# Reshaping a minibinder for an HK97 gp10 family phage protein

The surface this binder covers runs from an exposed strand of the target, across the helices beside it, to a stretch of aromatic side chains and neighbouring loops. The target is an HK97 gp10 family phage protein from bacteria, and the binder has 70 residues.

Target sequence: MGSRPFSKTYDYLNIDESIIPELRTIVKNNGVQLVQGAQKRSPVDTGALRRSIRLSLENGNLKAVVKTNVPYAKFVEYGTIRQKAQPYMRPSFRVQKAKFIRDIKNAIGVKKKGG

Starting binder: DNSQTIEVTPNGIRFPPPPKEGQPEGLSDKEYKEYYKKQFKEMKKNVKLSPEQKKDLEKFEKEFLKGYDQ

Binder residues 6 and 8 pair through their backbones with target V66 and A64, while the binder's two helices lie against target Y72, F75, T80 and their neighbours. Every structure and binding effect here is computed, not measured. Each mutant is made from, and compared with, the template: the best design so far.

## Q4F + F15K

Does Q4F + F15K raise, lower or preserve binding to the target?

Prediction: It lowers it sharply. In the template, binder Q4 hydrogen-bonds to target Y88, and binder F15 rests against target M89, R90 and F93. Phenylalanine cannot make that bond, and lysine brings charge to a largely hydrophobic patch. Either could matter, but the mutant cannot be placed reliably on the target, so its contacts are unknown.

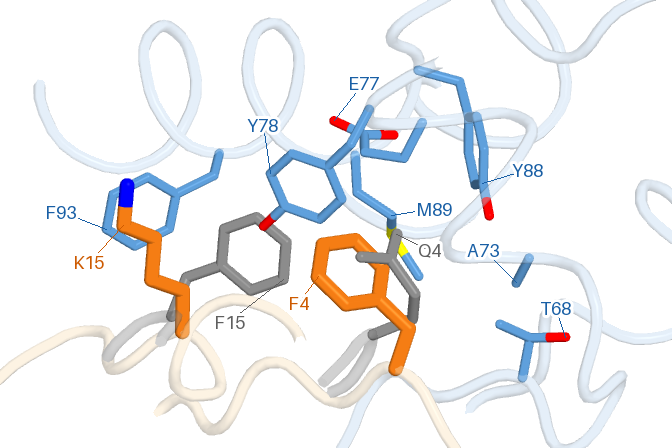
Q4F + F15K near target Y88, M89 and F93, with old side chains gray, new ones orange and target residues blue. Only one of the repeated predictions is pictured each time, with dashes for its possible hydrogen bonds; the text counts only contacts that most of the models share.

## E7Y + V8I

Is E7Y + V8I the better binder here?

Prediction: Yes, it is predicted to be better. Binder position 7 trades contact with target K63 for a ring against V65. Binder I8 keeps the backbone bond to target A64 and the contacts with V27 and F100, and now also packs against N30 and A64. Both residues suit a strand and plausibly bury more surface, though their contributions cannot be separated. This mutant becomes the template.

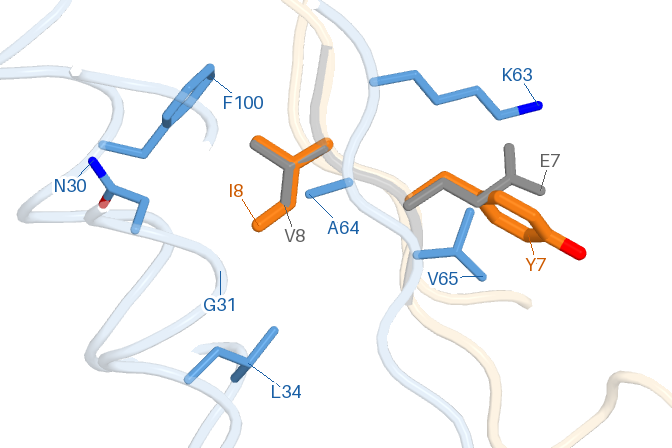
E7Y + V8I with target N30, K63, A64, V65 and F100.

## Q4I + F60I

Would Q4I + F60I bind any differently from the template?

Prediction: Yes, much more weakly. Binder I4 gains a backbone bond to target T68 and contact with M89, but gives up the hydrogen bond to Y88. Binder I60 keeps target Y72 and V76 and reaches T46, yet loses F75. Binder P16 also loses its bond to target R90. The new contacts apparently cannot offset these losses.

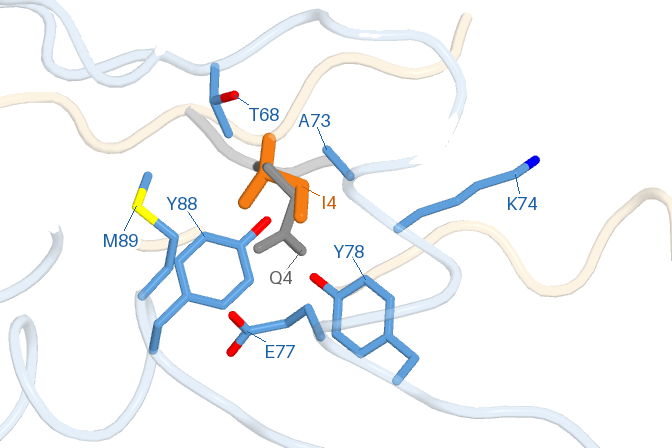
Q4I with target T68, E77, Y88 and M89.

## I8V + Q23Y

Does I8V + Q23Y gain or lose affinity compared with the template?

Prediction: It loses a great deal. Returning to valine at binder position 8 removes the contact with target N30. Binder Y23 touches target I81, but not T80 as glutamine does. Elsewhere, binder D56 loses its hydrogen bond to target Y72. The damage is scattered and cannot be assigned to either replacement.

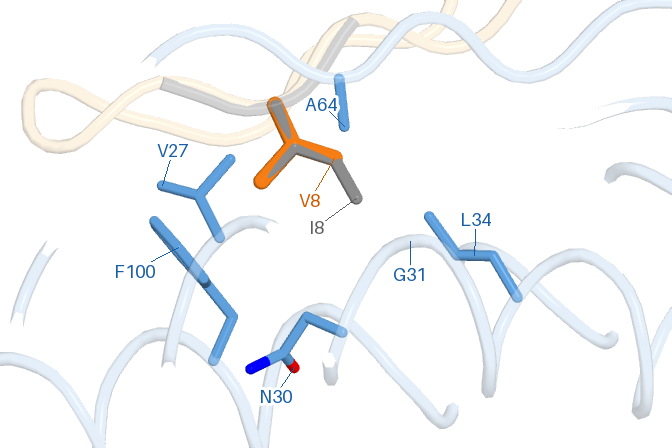
I8V with target V27, N30, A64 and F100.

## Y36H + L49N

What is the net effect on binding of Y36H + L49N?

Prediction: A net loss. Binder Y36 lies against target F75 and T80, while binder L49 grazes target N69 and P71. Neither new residue holds a lasting contact. Histidine is smaller than tyrosine and asparagine more polar than leucine, so both may cover this surface less well.

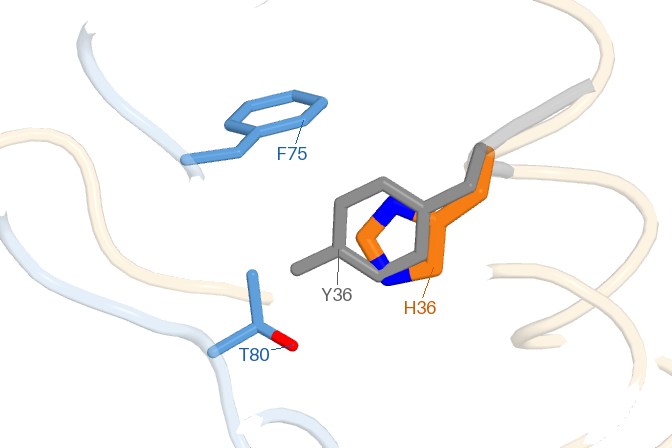
Y36H with target F75 and T80.

## D56L

What happens to binding when the binder carries D56L?

Prediction: It probably deteriorates. Binder D56 contacts target A48 and hydrogen-bonds to Y72. Leucine has no side-chain oxygen for that bond and only brushes target A48 and R51. Binder F60 also slips off target F75. This site seems to need a polar partner more than extra hydrophobic surface.

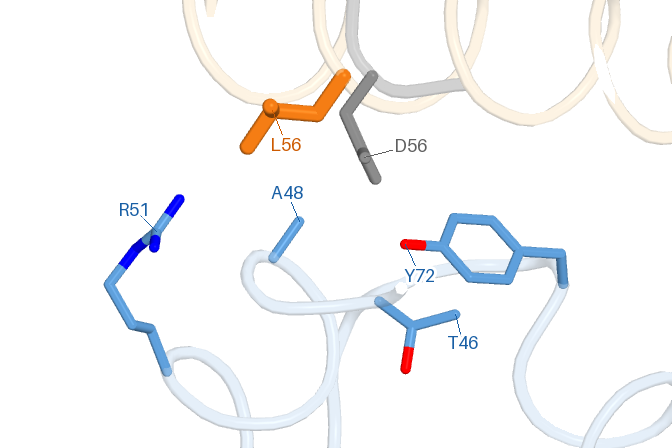
D56L with target A48, R51 and Y72.

## Q4N + F60I

Does Q4N + F60I raise, lower or preserve binding?

Prediction: It lowers it. Asparagine keeps glutamine's amide but is a carbon shorter, and binder N4 touches target T68 instead of A73, K74, E77 and Y88. Binder I60 retains only target Y72. Reach may matter at both positions. The drop is smaller than for Q4I + F60I, although the contacts do not show why.

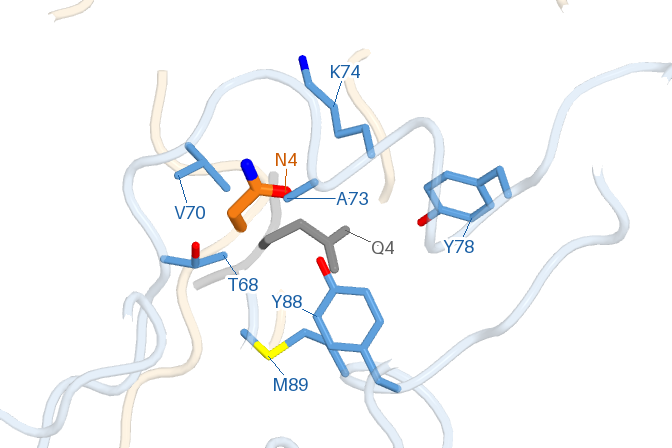
Q4N with target T68, A73, K74 and Y88.

## F64M

Is F64M the better binder here?

Prediction: No, it is predicted to be worse. Binder M64 still meets target T80 and Q83, but loses phenylalanine's contact with F75 and the backbone bond to Q83. Gains elsewhere, including binder Q39 against target F75, fall short. A flat ring probably fits here better than a flexible chain.

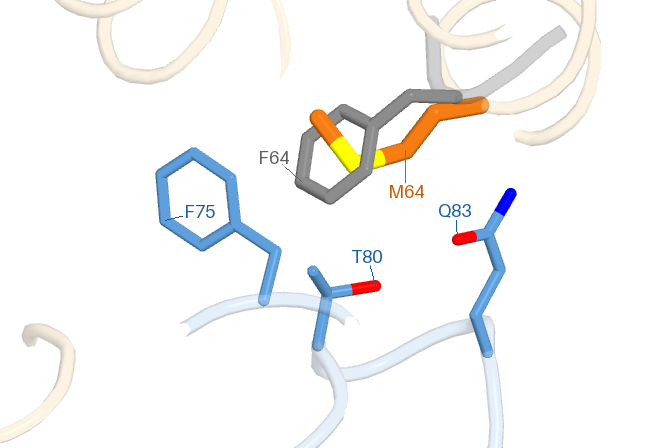
F64M with target F75, T80 and Q83.

## Y36R

Would Y36R bind any differently from the template?

Prediction: Yes, more weakly. Binder R36 gives up tyrosine's packing against target F75 and T80 and brings a positive charge close to target K74. Binder F40 loses target F75 too. Repulsion may contribute, but lost packing is the explanation that also fits the earlier histidine.

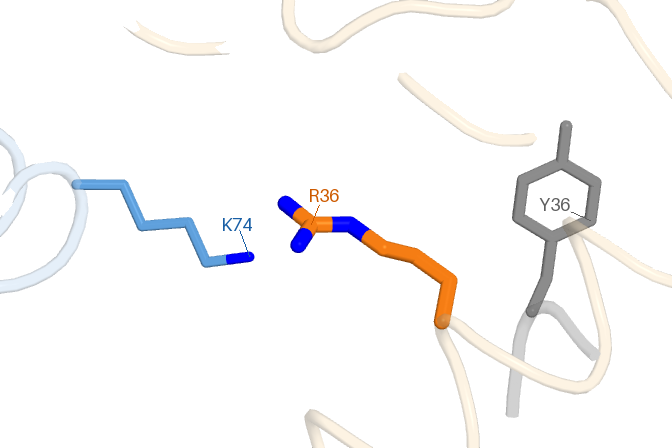
Y36R near target K74, with the old binder overlaid on the new pose.

## P10V + D56E

Does P10V + D56E gain or lose affinity?

Prediction: It loses heavily, and no dependable arrangement of the complex emerges. In the template, binder P10 sits in the turn between the strands, against target L23, V27 and L62. Valine may loosen that turn, while glutamate at binder position 56 may be too long to bond with target Y72. Neither idea is tested separately.

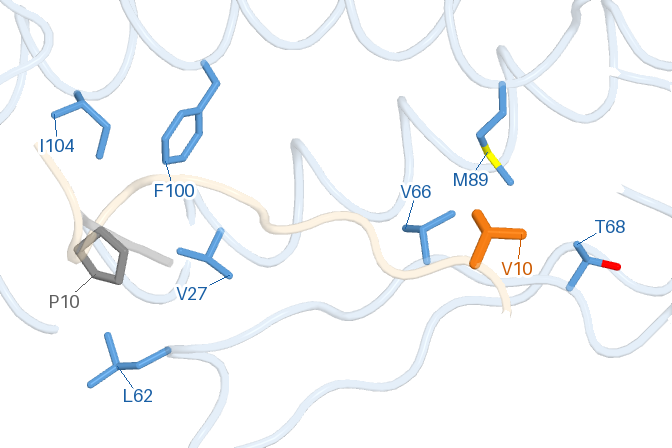
P10V near target V27, L62 and F100, with the mutant overlaid on the template's pose.

## F15W + F60L

What is the net effect on binding of F15W + F60L?

Prediction: A large net loss. Binder W15 touches the same target residues as phenylalanine, M89, R90 and F93, but neighbouring binder P16 loses its backbone bond to R90. Binder L60 keeps target Y72 and gains T46 while losing F75 and V76. Tryptophan may crowd its loop, and leucine, like isoleucine, may be a poor substitute for a ring.

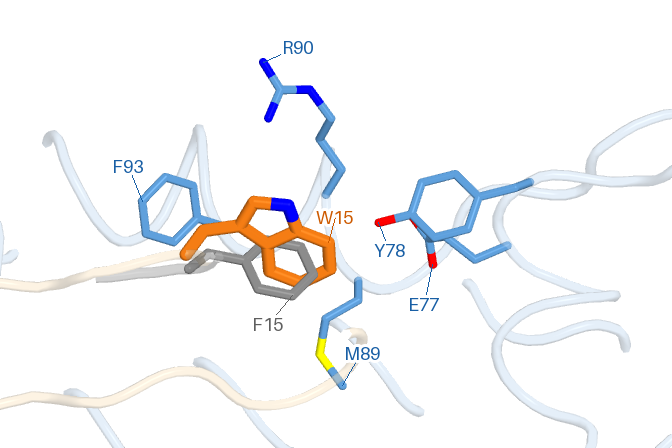
F15W with target M89, R90 and F93.

## V47K

What happens to binding when the binder carries V47K?

Prediction: It probably improves. Neither valine nor lysine at binder position 47 makes sustained contact with the target, and binder L57 even loses target P71. The contacts therefore do not explain the gain, though lysine may suit a loop facing water. V47K joins the template.

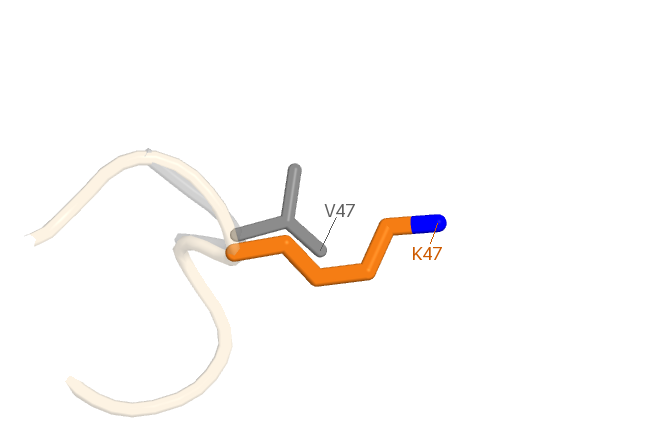
V47K, with no target residue close enough to be drawn.

## L49F

Does L49F raise, lower or preserve binding?

Prediction: It lowers it. Both side chains touch target P71, but with phenylalanine, binder M43 loses target Y72 and binder Q53 loses its hydrogen bond to target N69. The bulkier ring may push its neighbours out of position without gaining a partner of its own.

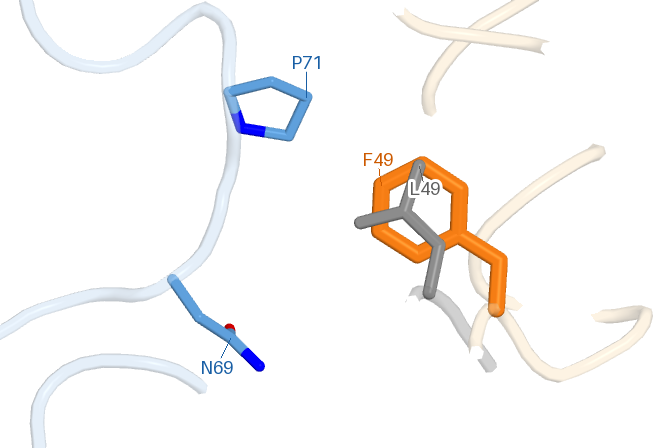
L49F with target N69 and P71.

## N46L + G67L

Is N46L + G67L the better binder here?

Prediction: Yes, it is predicted to be better. Binder L46 reaches target P71, where asparagine has no stable contact. Binder L67 settles against target R82 and Q83, which glycine only skims, and leucine also favors a helix. Binder D56 gains a hydrogen bond to target T46, while binder F64 loses its backbone bond to target Q83. Added packing plausibly explains the gain, and both replacements enter the template.

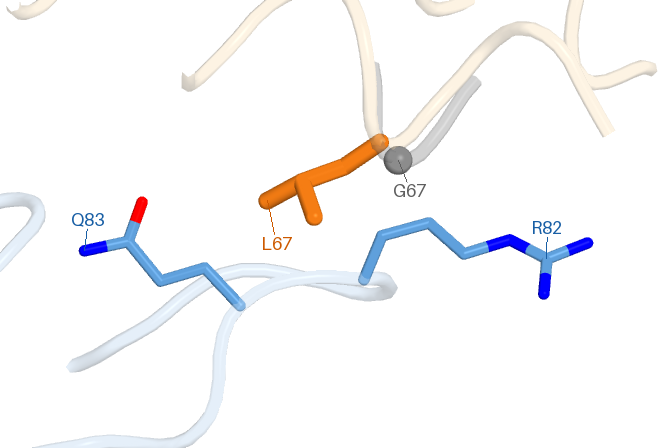
G67L with target R82 and Q83.

## L46A

Would L46A bind any differently from the template?

Prediction: Yes, more weakly. Alanine at binder position 46 falls short of target P71. Binder L49 loses P71 as well, and binder M43 and Q53 lose target Y72 and N69, respectively. This single replacement suggests that leucine both touches the target and supports its neighbours.

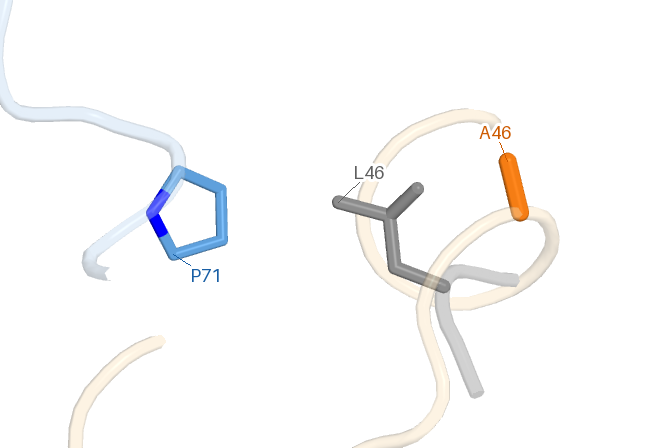
L46A with target P71.

## I6L + M43P

Does I6L + M43P gain or lose affinity?

Prediction: It loses a great deal, and the mutant's position on the target is uncertain. In the template, binder I6 meets target L34, M89 and F93, and binder M43 meets target P71, Y72 and F75. Leucine favors strands less than isoleucine, and proline tends to break helices, so either could disturb the fit.

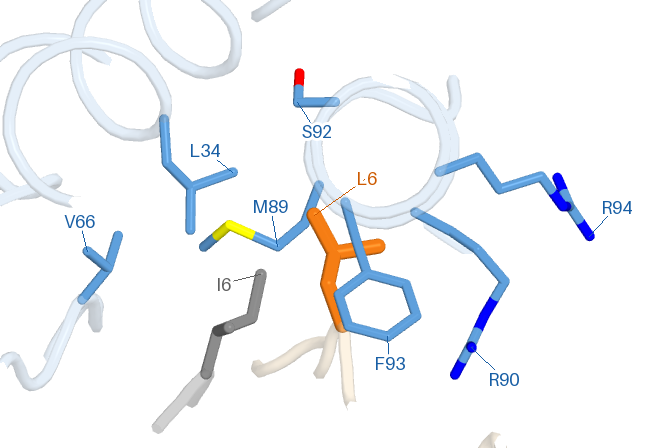
I6L near target L34, V66, M89 and F93, with the mutant overlaid on the template's pose.

## G12K + K59E

What is the net effect on binding of G12K + K59E?

Prediction: A large net loss. Binder K59 forms a salt bridge with target D45 and touches T46. Glutamate reverses the charge and keeps neither contact. Binder K12 adds only a glancing touch of target S7 to glycine's faint contact with F100. The broken salt bridge is a likely cause, but losing glycine beside the turn could also matter.

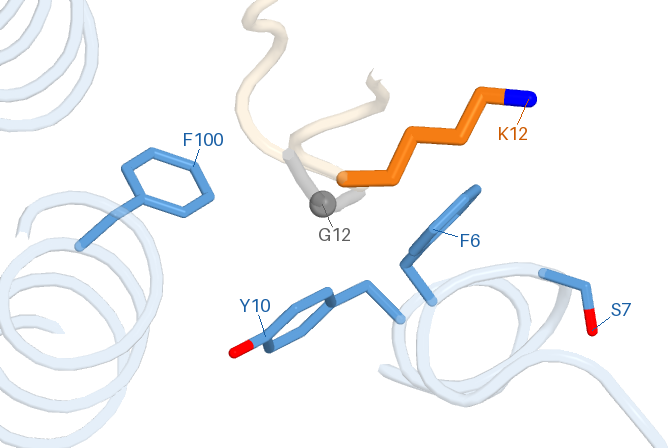
G12K with target S7, Y10 and F100.

## D29A + K59W

What happens to binding when the binder carries D29A + K59W?

Prediction: It probably deteriorates. Alanine removes the salt bridge from binder position 29 to target R82. Binder W59 lies against target D45 and T46 but cannot pair with the acid's charge. The packing, and a new backbone bond from binder L67 to target R82, apparently do not compensate. The template stays unchanged.

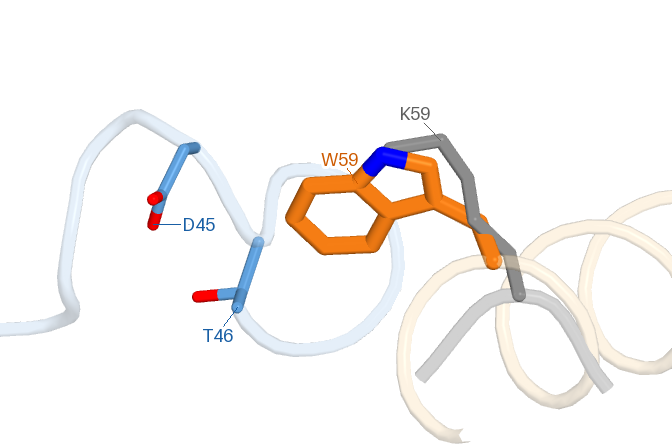
K59W with target D45 and T46.

## What the predictions favor on this target

The best design carries E7Y + V8I + N46L + V47K + G67L. It is predicted to bind far better than the starting design, through a confidently modelled interface.

Final binder: DNSQTIYITPNGIRFPPPPKEGQPEGLSDKEYKEYYKKQFKEMKKLKKLSPEQKKDLEKFEKEFLKLYDQ

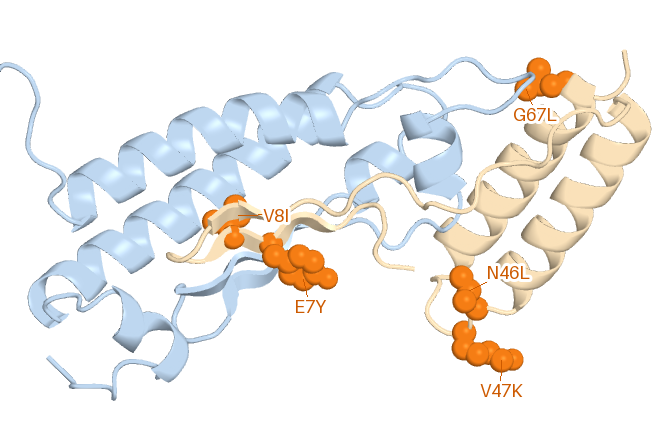
The final complex, with the target pale blue, the binder pale orange and side chains that differ from the start as orange spheres.

Along the target's exposed strand, the predictions favor backbone pairing with A64 and V66, supported by binder I6, Y7 and I8. Binder P10, I13 and F15 cover the adjoining hydrophobic surface. Around target Y72 and F75, they favor aromatic rings at binder positions 36, 60 and 64. Leucine suits binder positions 46 and 49 beside target P71, and position 67 beside target R82 and Q83. Lysine is preferred to valine at binder position 47, away from the interface.

The favored polar partners are binder Q4 for target Y88, binder D56 for target T46 and Y72, binder K59 for target D45, and binder D29 for target R82. Evidence is most direct at binder positions 36, 46, 47, 49, 56 and 64, each changed alone; elsewhere it rests on paired replacements or modelled contacts.

The predictions argue against removing rings around target F75, placing positive charge at binder position 36, enlarging binder L49, shrinking binder L46, or trading a well-placed hydrogen bond or salt bridge for hydrophobic bulk.